Designing a nanobody against a Bacillota phage repressor protein

The target, a phage repressor protein from Bacillota (possibly one domain of it): MLIISEYGIYNAVFSSNKPEAKDFKSWIFRVIKELRKASGYEGFEIFRMLDKEHQKEMMKKLQEGLKKPARVDFIKANTIANKAVSLKHGYPKMVKKADMAPEMLKDREPILADTVELMSVKDKYGLDVSVSDTIYKKNEEKVS

The starting nanobody: EVQLVESGGGLVQAGGSLRLSCVASGITISNSFLAWYRQPPGNERDWVATIGTRIIPYADSVKGRFTVSRDNAKNTLYLQMNSLEPEDTATYYCWDAHNNIWGQGTLVTVSS

A model of the two together, with the target as the first chain:
């Protein structure tokens, strides 16, 4: 088993012939992303950090997209996303976001984006559509 | 000037299929928020489906039977209607939400 140290990360970055990113931090994050495939643990924490930023962006978009945003709208969006990704991954019950594996969090991001967009469009134009049914049906389809 | 022209309507037996077309001018279909509406005889216009979002939402009454698509090269929006029922009888309209422009409509009659 190969253990990737902080020193090993610096060596990988230093040996890269790729064009310099905007700064050194960008190169370090790119190297860490490549190494997470071998480790898993450090990559998981980075996914959670990036996911928190995505979550903030989506909640901002929902607030901007609704005429009269209320707490229940944000709860609804997150509940739909959690249930949809849980269905996609074969879970019989909705998995809480805090308990999701990195693969689930990755898949949840586009589902949440779709949910926010549909909720906003439904509100803006008064569409007679069930957002939850639409999102669940799209994510029940499996390729085996 | 924005114009929308529907075509493809006609008489069809229950269980049959039709494909409606909406040809646009003055706008680009790929960058537009468009919708299909229908007006049953003697009733108000009802929303059918919308394009312009990643997921295409459909009214419950048409889910699984109707499919929206587009041909960007022809600047044309399509409504594929399968498993038609007599209650689908209506004049079908294409609508551009941004400009609030309607087409003239195309009549679909589904006989039992």
């Amino acid at each position: 088993m190969l253990i990737i140290s902080e020193y090993g990360i610096y060596n990988a970055v230093f040996s890269s012939n790729k064009p310099e990113a905007k700064d050194f931090k960008s190169w370090i994050f790119r190297v860490i992303k490549e190494l997470r495939k071998a480790s898993g643990y450090e990559g998981f924490e980075i996914f959670r950090m990036l996911d928190k930023e995505h979550q903030k962006e989506m909640m901002k978009k929902l607030q901007e997209g609704l005429k009269k945003p209320a707490r229940v709208d944000f709860i609804k969006a997150n509940t739909i996303a959690n249930k949809a990704v849980s269905l996609k991954h074969g879970y019989p019950k909705m998995v809480k976001k805090a308990d999701m594996a990195p693969e689930m969090l990755k898949d949840r991001e586009p589902i949440l984006a779709d949910t926010v967009e549909l909720m906003s469009v439904k509100d803006k134009y008064g569409l007679d559509v069930s957002v939850s049914d639409t999102i669940y049906k799209k994510n029940e389809e499996k390729v085996s | 000037e924005v114009q929308l022209v529907e075509s493809g309507g006609g008489l069809v037996q229950a269980g049959g299929s039709l494909r409606l077309s909406c040809v646009a001018s003055g706008i680009t279909i790929s960058n537009s928020f468009l919708a299909w509406y229908r007006q049953p005889p003697g009733n108000e216009r009802d929303w059918v489906a919308t394009i312009g979002t990643r997921i295409i939402p459909y009214a419950d009454s048409v889910k699984g039977r109707f499919t929206v698509s587009r041909d960007n090269a022809k600047n044309t929006l399509y409504l594929q209607m399968n498993s038609l029922e007599p209650e689908d009888t209506a004049t079908y309209y294409c609508w551009d939400a941004h400009n609030n422009i309607w087409g003239q409509g195309t009549l679909v009659t589904v006989s039992s």

The site comprises target residues D114, E117, L118, V121, Y125, T134, I135 and K138 in helices, and L127, D128 and V129 in loops. Numbering is sequential along each chain and follows no antibody scheme. All structures and binding outcomes here are computed, not measured.

Each step makes substitutions in the current lead, the best binder so far. At first this is the starting nanobody, which has no reliable placement on the target.

Step 1. F33->W enlarges an aromatic side chain in CDR1, whose starting contacts are unknown. The substitution is likely an improvement, and the variant becomes the current lead. W33 lies against target E117 and V121 and hydrogen-bonds to E117. The indole probably helps through its broader face and its NH donor, which phenylalanine lacks.

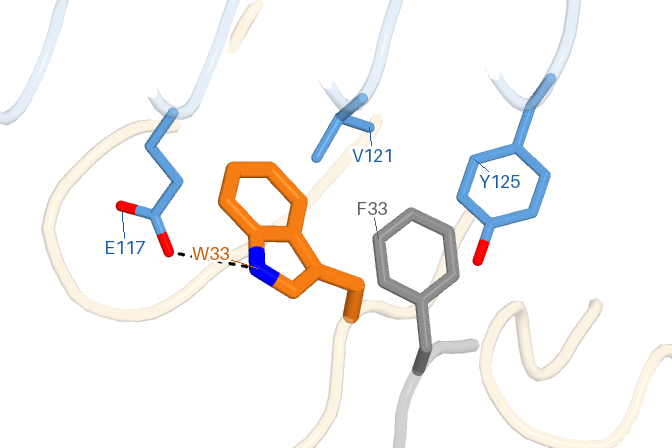
F33->W with target E117, V121 and Y125, showing the old side chain in gray, the new one in orange and target residues in blue. In every panel, a dashed line is a polar contact in that particular model; the text follows the consensus of the predictions, so the two can differ.

Step 2. The binder is altered by T50->N in CDR2, where threonine rests on target L127. Its predicted grip is greatly loosened, so T50 stays. The variant has no dependable pose. Asparagine is more polar and lacks threonine's methyl group, which may make it a poor neighbor for leucine.

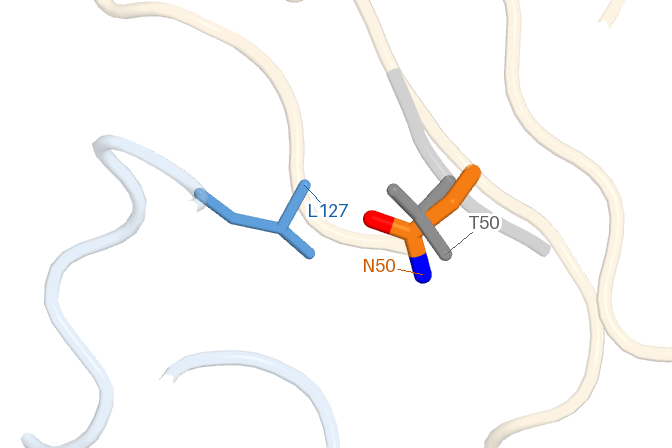
T50->N, laid onto the earlier pose, with target L127.

Step 3. W33->Q replaces the indole that contacts target E117 and V121. When it is introduced, the complex is predicted to be weaker, and W33 is kept. No clear binding mode emerges. Glutamine can also donate a hydrogen bond, so the result suggests that the ring surface matters.

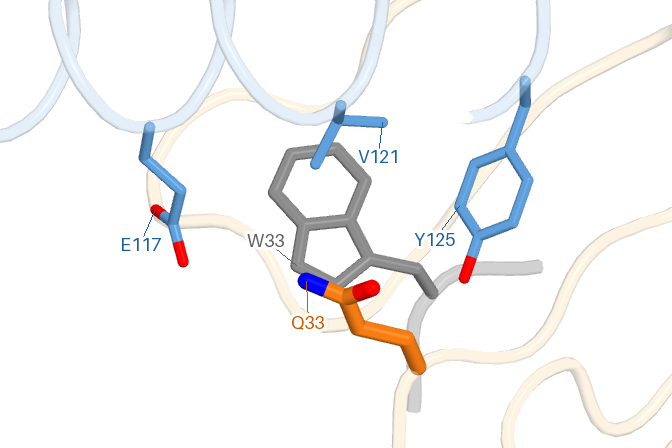
W33->Q with target E117, V121 and Y125.

Step 4. T53->I changes a CDR2 residue that only grazes target E117. It is likely a major setback and is dropped. The binder can no longer be placed reliably. A wholly nonpolar group may sit badly near the carboxylate, though so light a contact hardly explains the size of the loss.

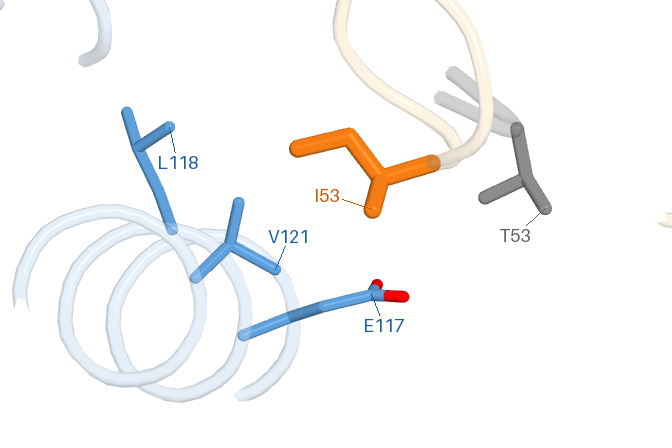
T53->I with target E117, L118 and V121.

Step 5. The binder is altered by R54->L in CDR2, where arginine forms a salt bridge with target D114 but also lies near the positive target K138. The modelled hold becomes much looser, and R54 remains. The variant finds no convincing pose, which suggests that the salt bridge is worth more than relief from the repulsion.

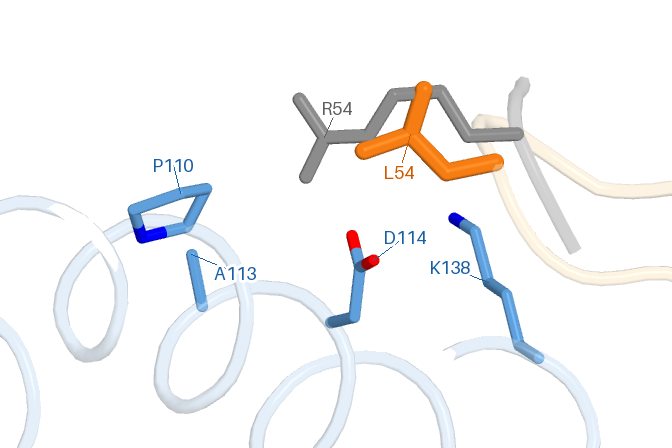
R54->L, laid onto the earlier pose, with target P110, A113, D114 and K138.

Step 6. I55->M changes a CDR2 residue packed against target D114 and T134. With it, the predicted complex is much tighter, and this becomes the current lead. M55 keeps both contacts and adds target L118, probably because its longer, unbranched chain reaches farther. Elsewhere, binder T50 gains contact with target V129 and binder R54 gains a salt bridge to target E117, while binder W33 stops packing against that glutamate.

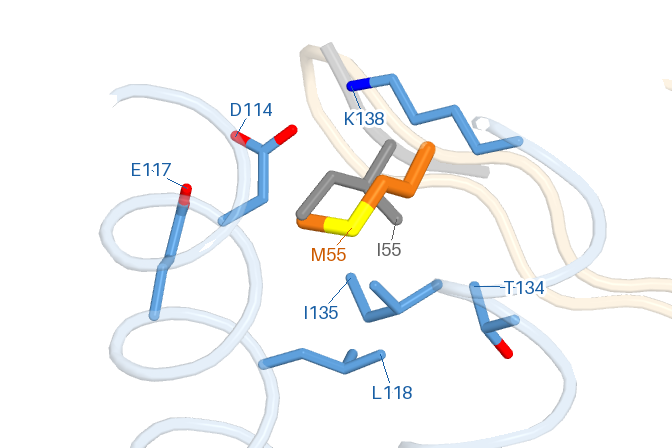
I55->M with target D114, E117, L118, T134, I135 and K138.

Step 7. I56->T puts a smaller, polar side chain at a CDR2 position with no persistent target contact. This is likely a large setback, so I56 stays. The pose becomes uncertain, which the contacts do not explain. Isoleucine may support the shape of the loop.

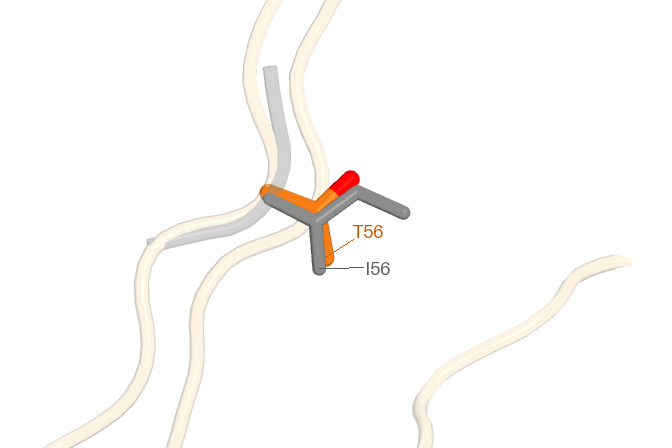
I56->T, laid onto the earlier pose, with no target residue close enough to draw.

Step 8. The binder is altered by N31->D, adding a negative charge at a CDR1 position that does not regularly meet the target. Its expected grip is sharply loosened, and N31 is retained. There is no trustworthy pose to inspect. Longer-range repulsion from the site's acidic residues is possible, but no contact shows it.

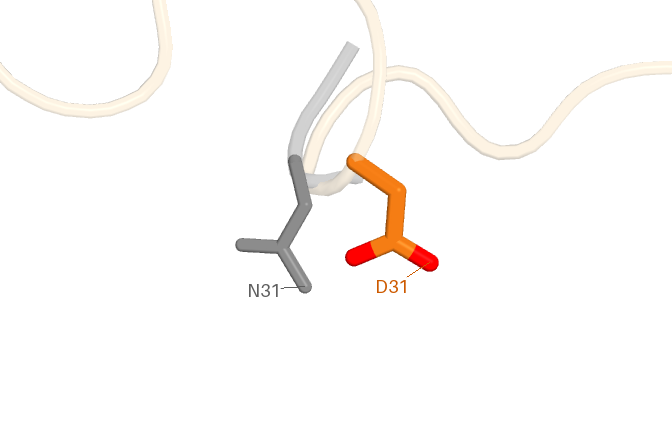
N31->D, laid onto the earlier pose, with no target residue near enough to show.

Step 9. R54->K keeps the charge of a residue that pairs with target D114 and E117, close to target K138. When it is introduced, the computed complex is weaker, and arginine stays. K54 makes both salt bridges and a backbone hydrogen bond with K138, so the contacts offer no obvious cause. Arginine's broad guanidinium group may engage the two carboxylates with better geometry.

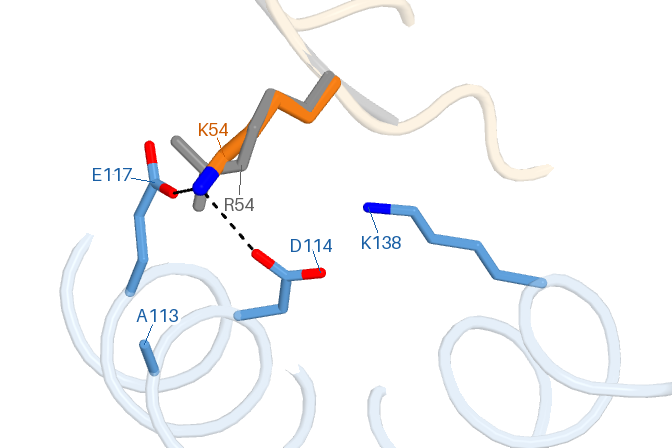
R54->K with target A113, D114, E117 and K138.

Step 10. T53->L and M55->I come together. Binder T53 brushes target E117, and binder M55 lies on target D114, L118 and T134. The pair is likely a severe setback, and neither is kept. The variant has no reliable placement. Undoing step 6 and again making position 53 nonpolar could each contribute, but this step cannot divide the blame.

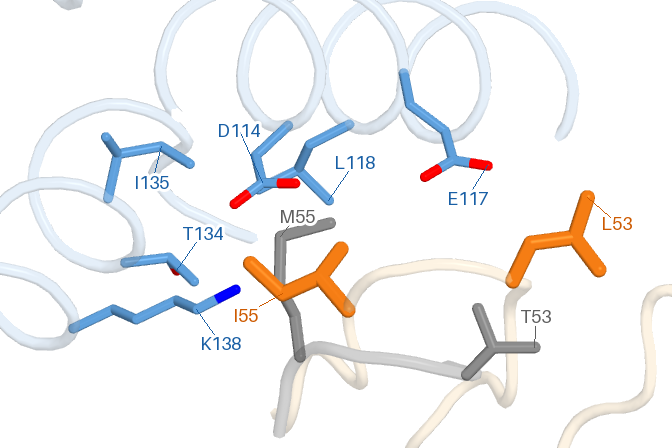
T53->L and M55->I with target D114, E117, L118, T134, I135 and K138.

Step 11. The binder is altered by A97->L and H98->D in CDR3. Both old residues pack against target Y125, and H98 also hydrogen-bonds to it. The predicted grip is much loosened, and the current lead stands. L97 packs against Y125 and makes a backbone hydrogen bond with it, but D98 hardly reaches it. Among other shifts, binder W33 trades target L127 for E117, and binder Y37 loses its hydrogen bond to target D128. Loss of the histidine ring, the added charge or the bulkier leucine could be responsible.

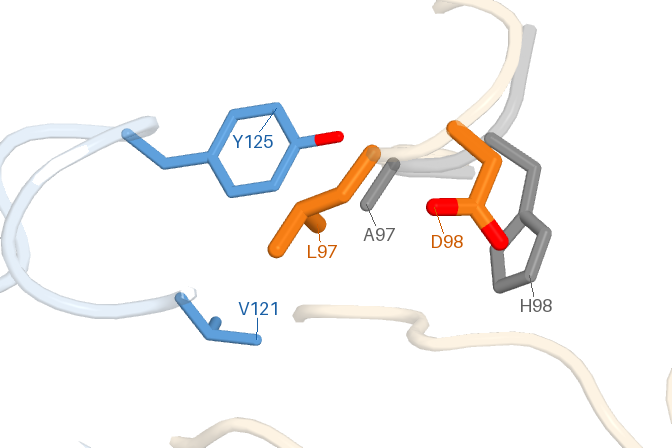
A97->L and H98->D with target V121 and Y125, the old binder laid onto the new pose.

Step 12. W33->H shrinks the ring that now covers target L118, V121 and L127. When it is introduced, the modelled complex is far weaker, so W33 remains. H33 only skims target V121 and Y125. New contacts appear elsewhere, but binder Y37 and W47 lose theirs with target D128. Imidazole seems too small and polar for this hydrophobic patch.

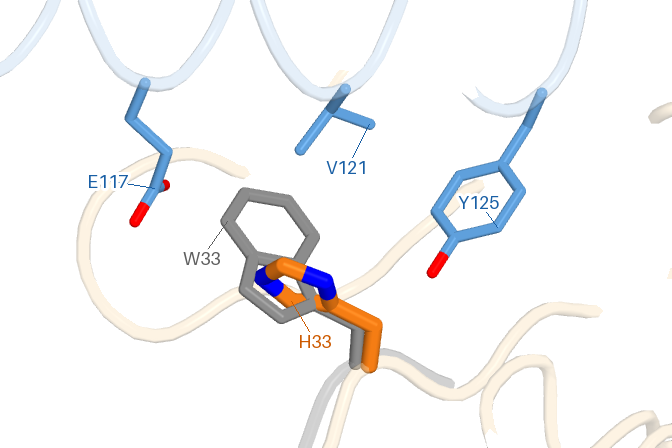
W33->H with target E117, V121 and Y125, the old binder laid onto the new pose.

Step 13. H98->S removes the ring that packs against and hydrogen-bonds to target Y125. It is likely a large setback, and H98 is kept. The model settles on no clear pose. Serine is probably too short to replace the ring, which fits the faint contact of aspartate in step 11.

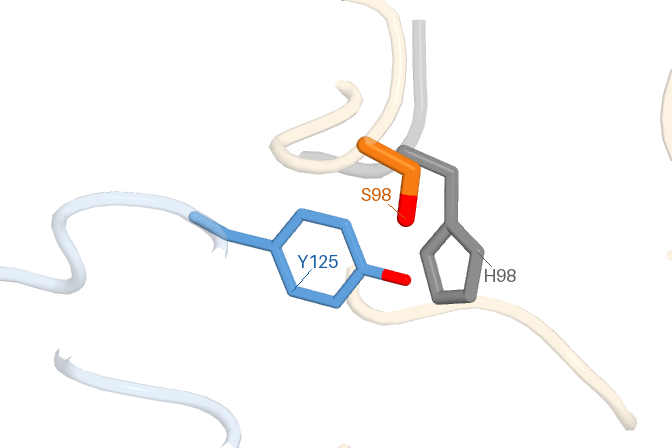
H98->S, laid onto the earlier pose, with target Y125.

Step 14. The binder is altered by S30->G in CDR1 and P57->A in CDR2. S30 has no lasting target contact, while P57 rests on target V129 and T134. The predicted grip is tightened, and both substitutions enter the current lead. G30 likewise makes no regular contact, and A57 keeps only V129, so contacts do not explain the gain. Both changes allow more backbone freedom, which may help the loops settle, but neither can be credited alone.

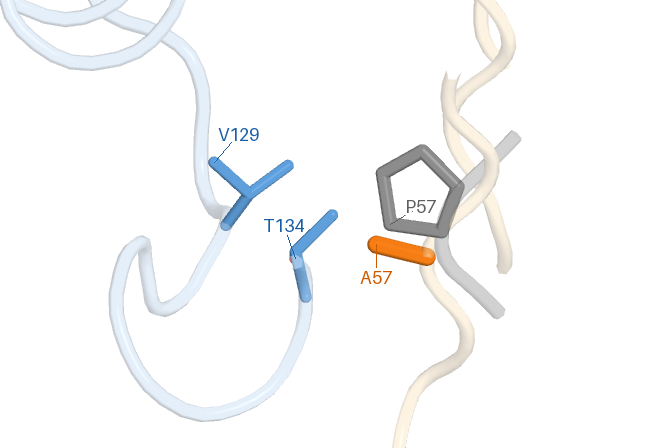
P57->A with target V129 and T134.

Step 15. R54->I puts a branched hydrocarbon in place of the arginine bridging target D114 and E117. The resulting complex is expected to be far weaker, and R54 stays. No dependable pose remains. As with leucine, loss of charge pairing is the probable cause.

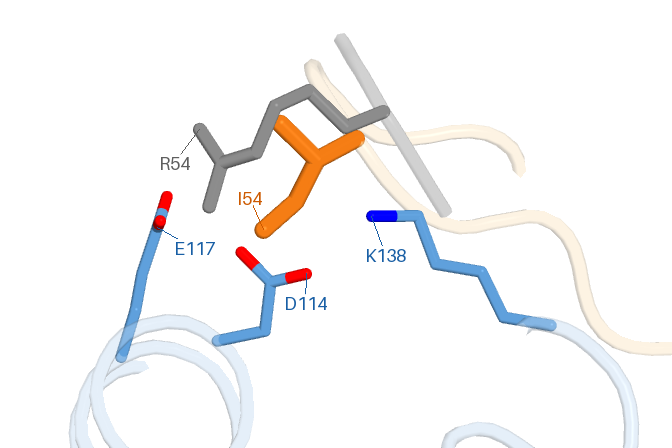
R54->I, laid onto the earlier pose, with target D114, E117 and K138.

Step 16. T50->Y places a large ring where threonine now touches target V129. This is likely a major setback and is discarded. The binding mode becomes uncertain. Tyrosine may crowd the interface, and together with step 2 this suggests a need for a small, partly nonpolar side chain.

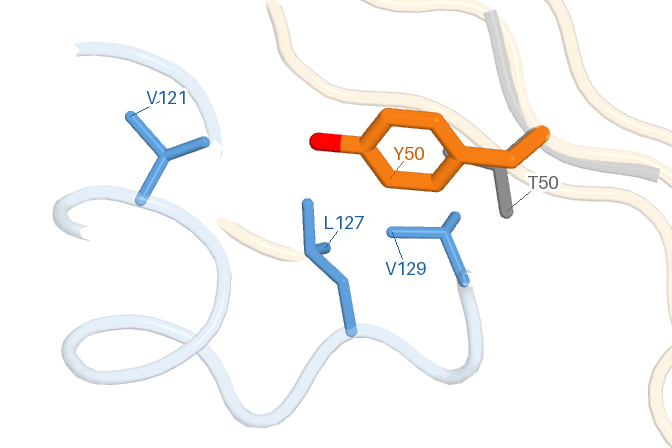
T50->Y, laid onto the earlier pose, with target V121, L127 and V129.

Step 17. The binder is altered by W33->N, exchanging the indole on target L118, V121 and L127 for a short amide. Its computed hold is greatly loosened, and the current lead is unchanged. The variant cannot be placed with confidence. Like the other residues tried here, asparagine presumably covers too little of the patch.

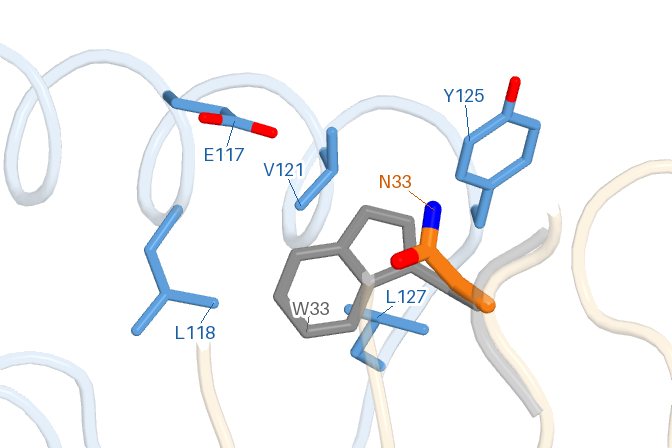
W33->N, laid onto the earlier pose, with target E117, L118, V121, Y125 and L127.

The best design overall is that of step 14, carrying S30->G, F33->W, I55->M and P57->A. It is predicted to bind far better than the start, although confidence in its interface is only moderate.

Its sequence: EVQLVESGGGLVQAGGSLRLSCVASGITIGNSWLAWYRQPPGNERDWVATIGTRMIAYADSVKGRFTVSRDNAKNTLYLQMNSLEPEDTATYYCWDAHNNIWGQGTLVTVSS

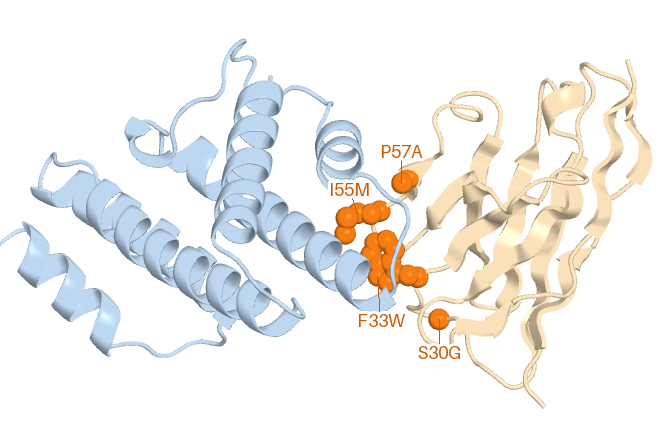
The whole final complex, with the target in pale blue, the binder in pale orange and side chains that differ from the start as orange spheres.

For this target, the predictions favor a binder that covers the hydrophobic patch and pairs with the acidic residues beside it. They prefer tryptophan's large ring at binder position 33, over target L118, V121 and L127, and a long, flexible methionine at 55, against target D114, L118, T134 and K138. At binder position 54 they prefer arginine, even over lysine, to bridge target D114 and E117.

Around this core, binder A97 and H98 meet target Y125, and the small binder residues T50 and A57 meet target V129. Binder Y37, W47 and W95 contact the target loop from L127 to V129, though no step tests them.

The predictions disfavor smaller side chains at binder position 33, hydrophobic ones at 53 or 54, asparagine or tyrosine at 50, and loss of the ring at 98. They also disfavor N31->D and I56->T, so a position without a direct target contact is not necessarily free to change.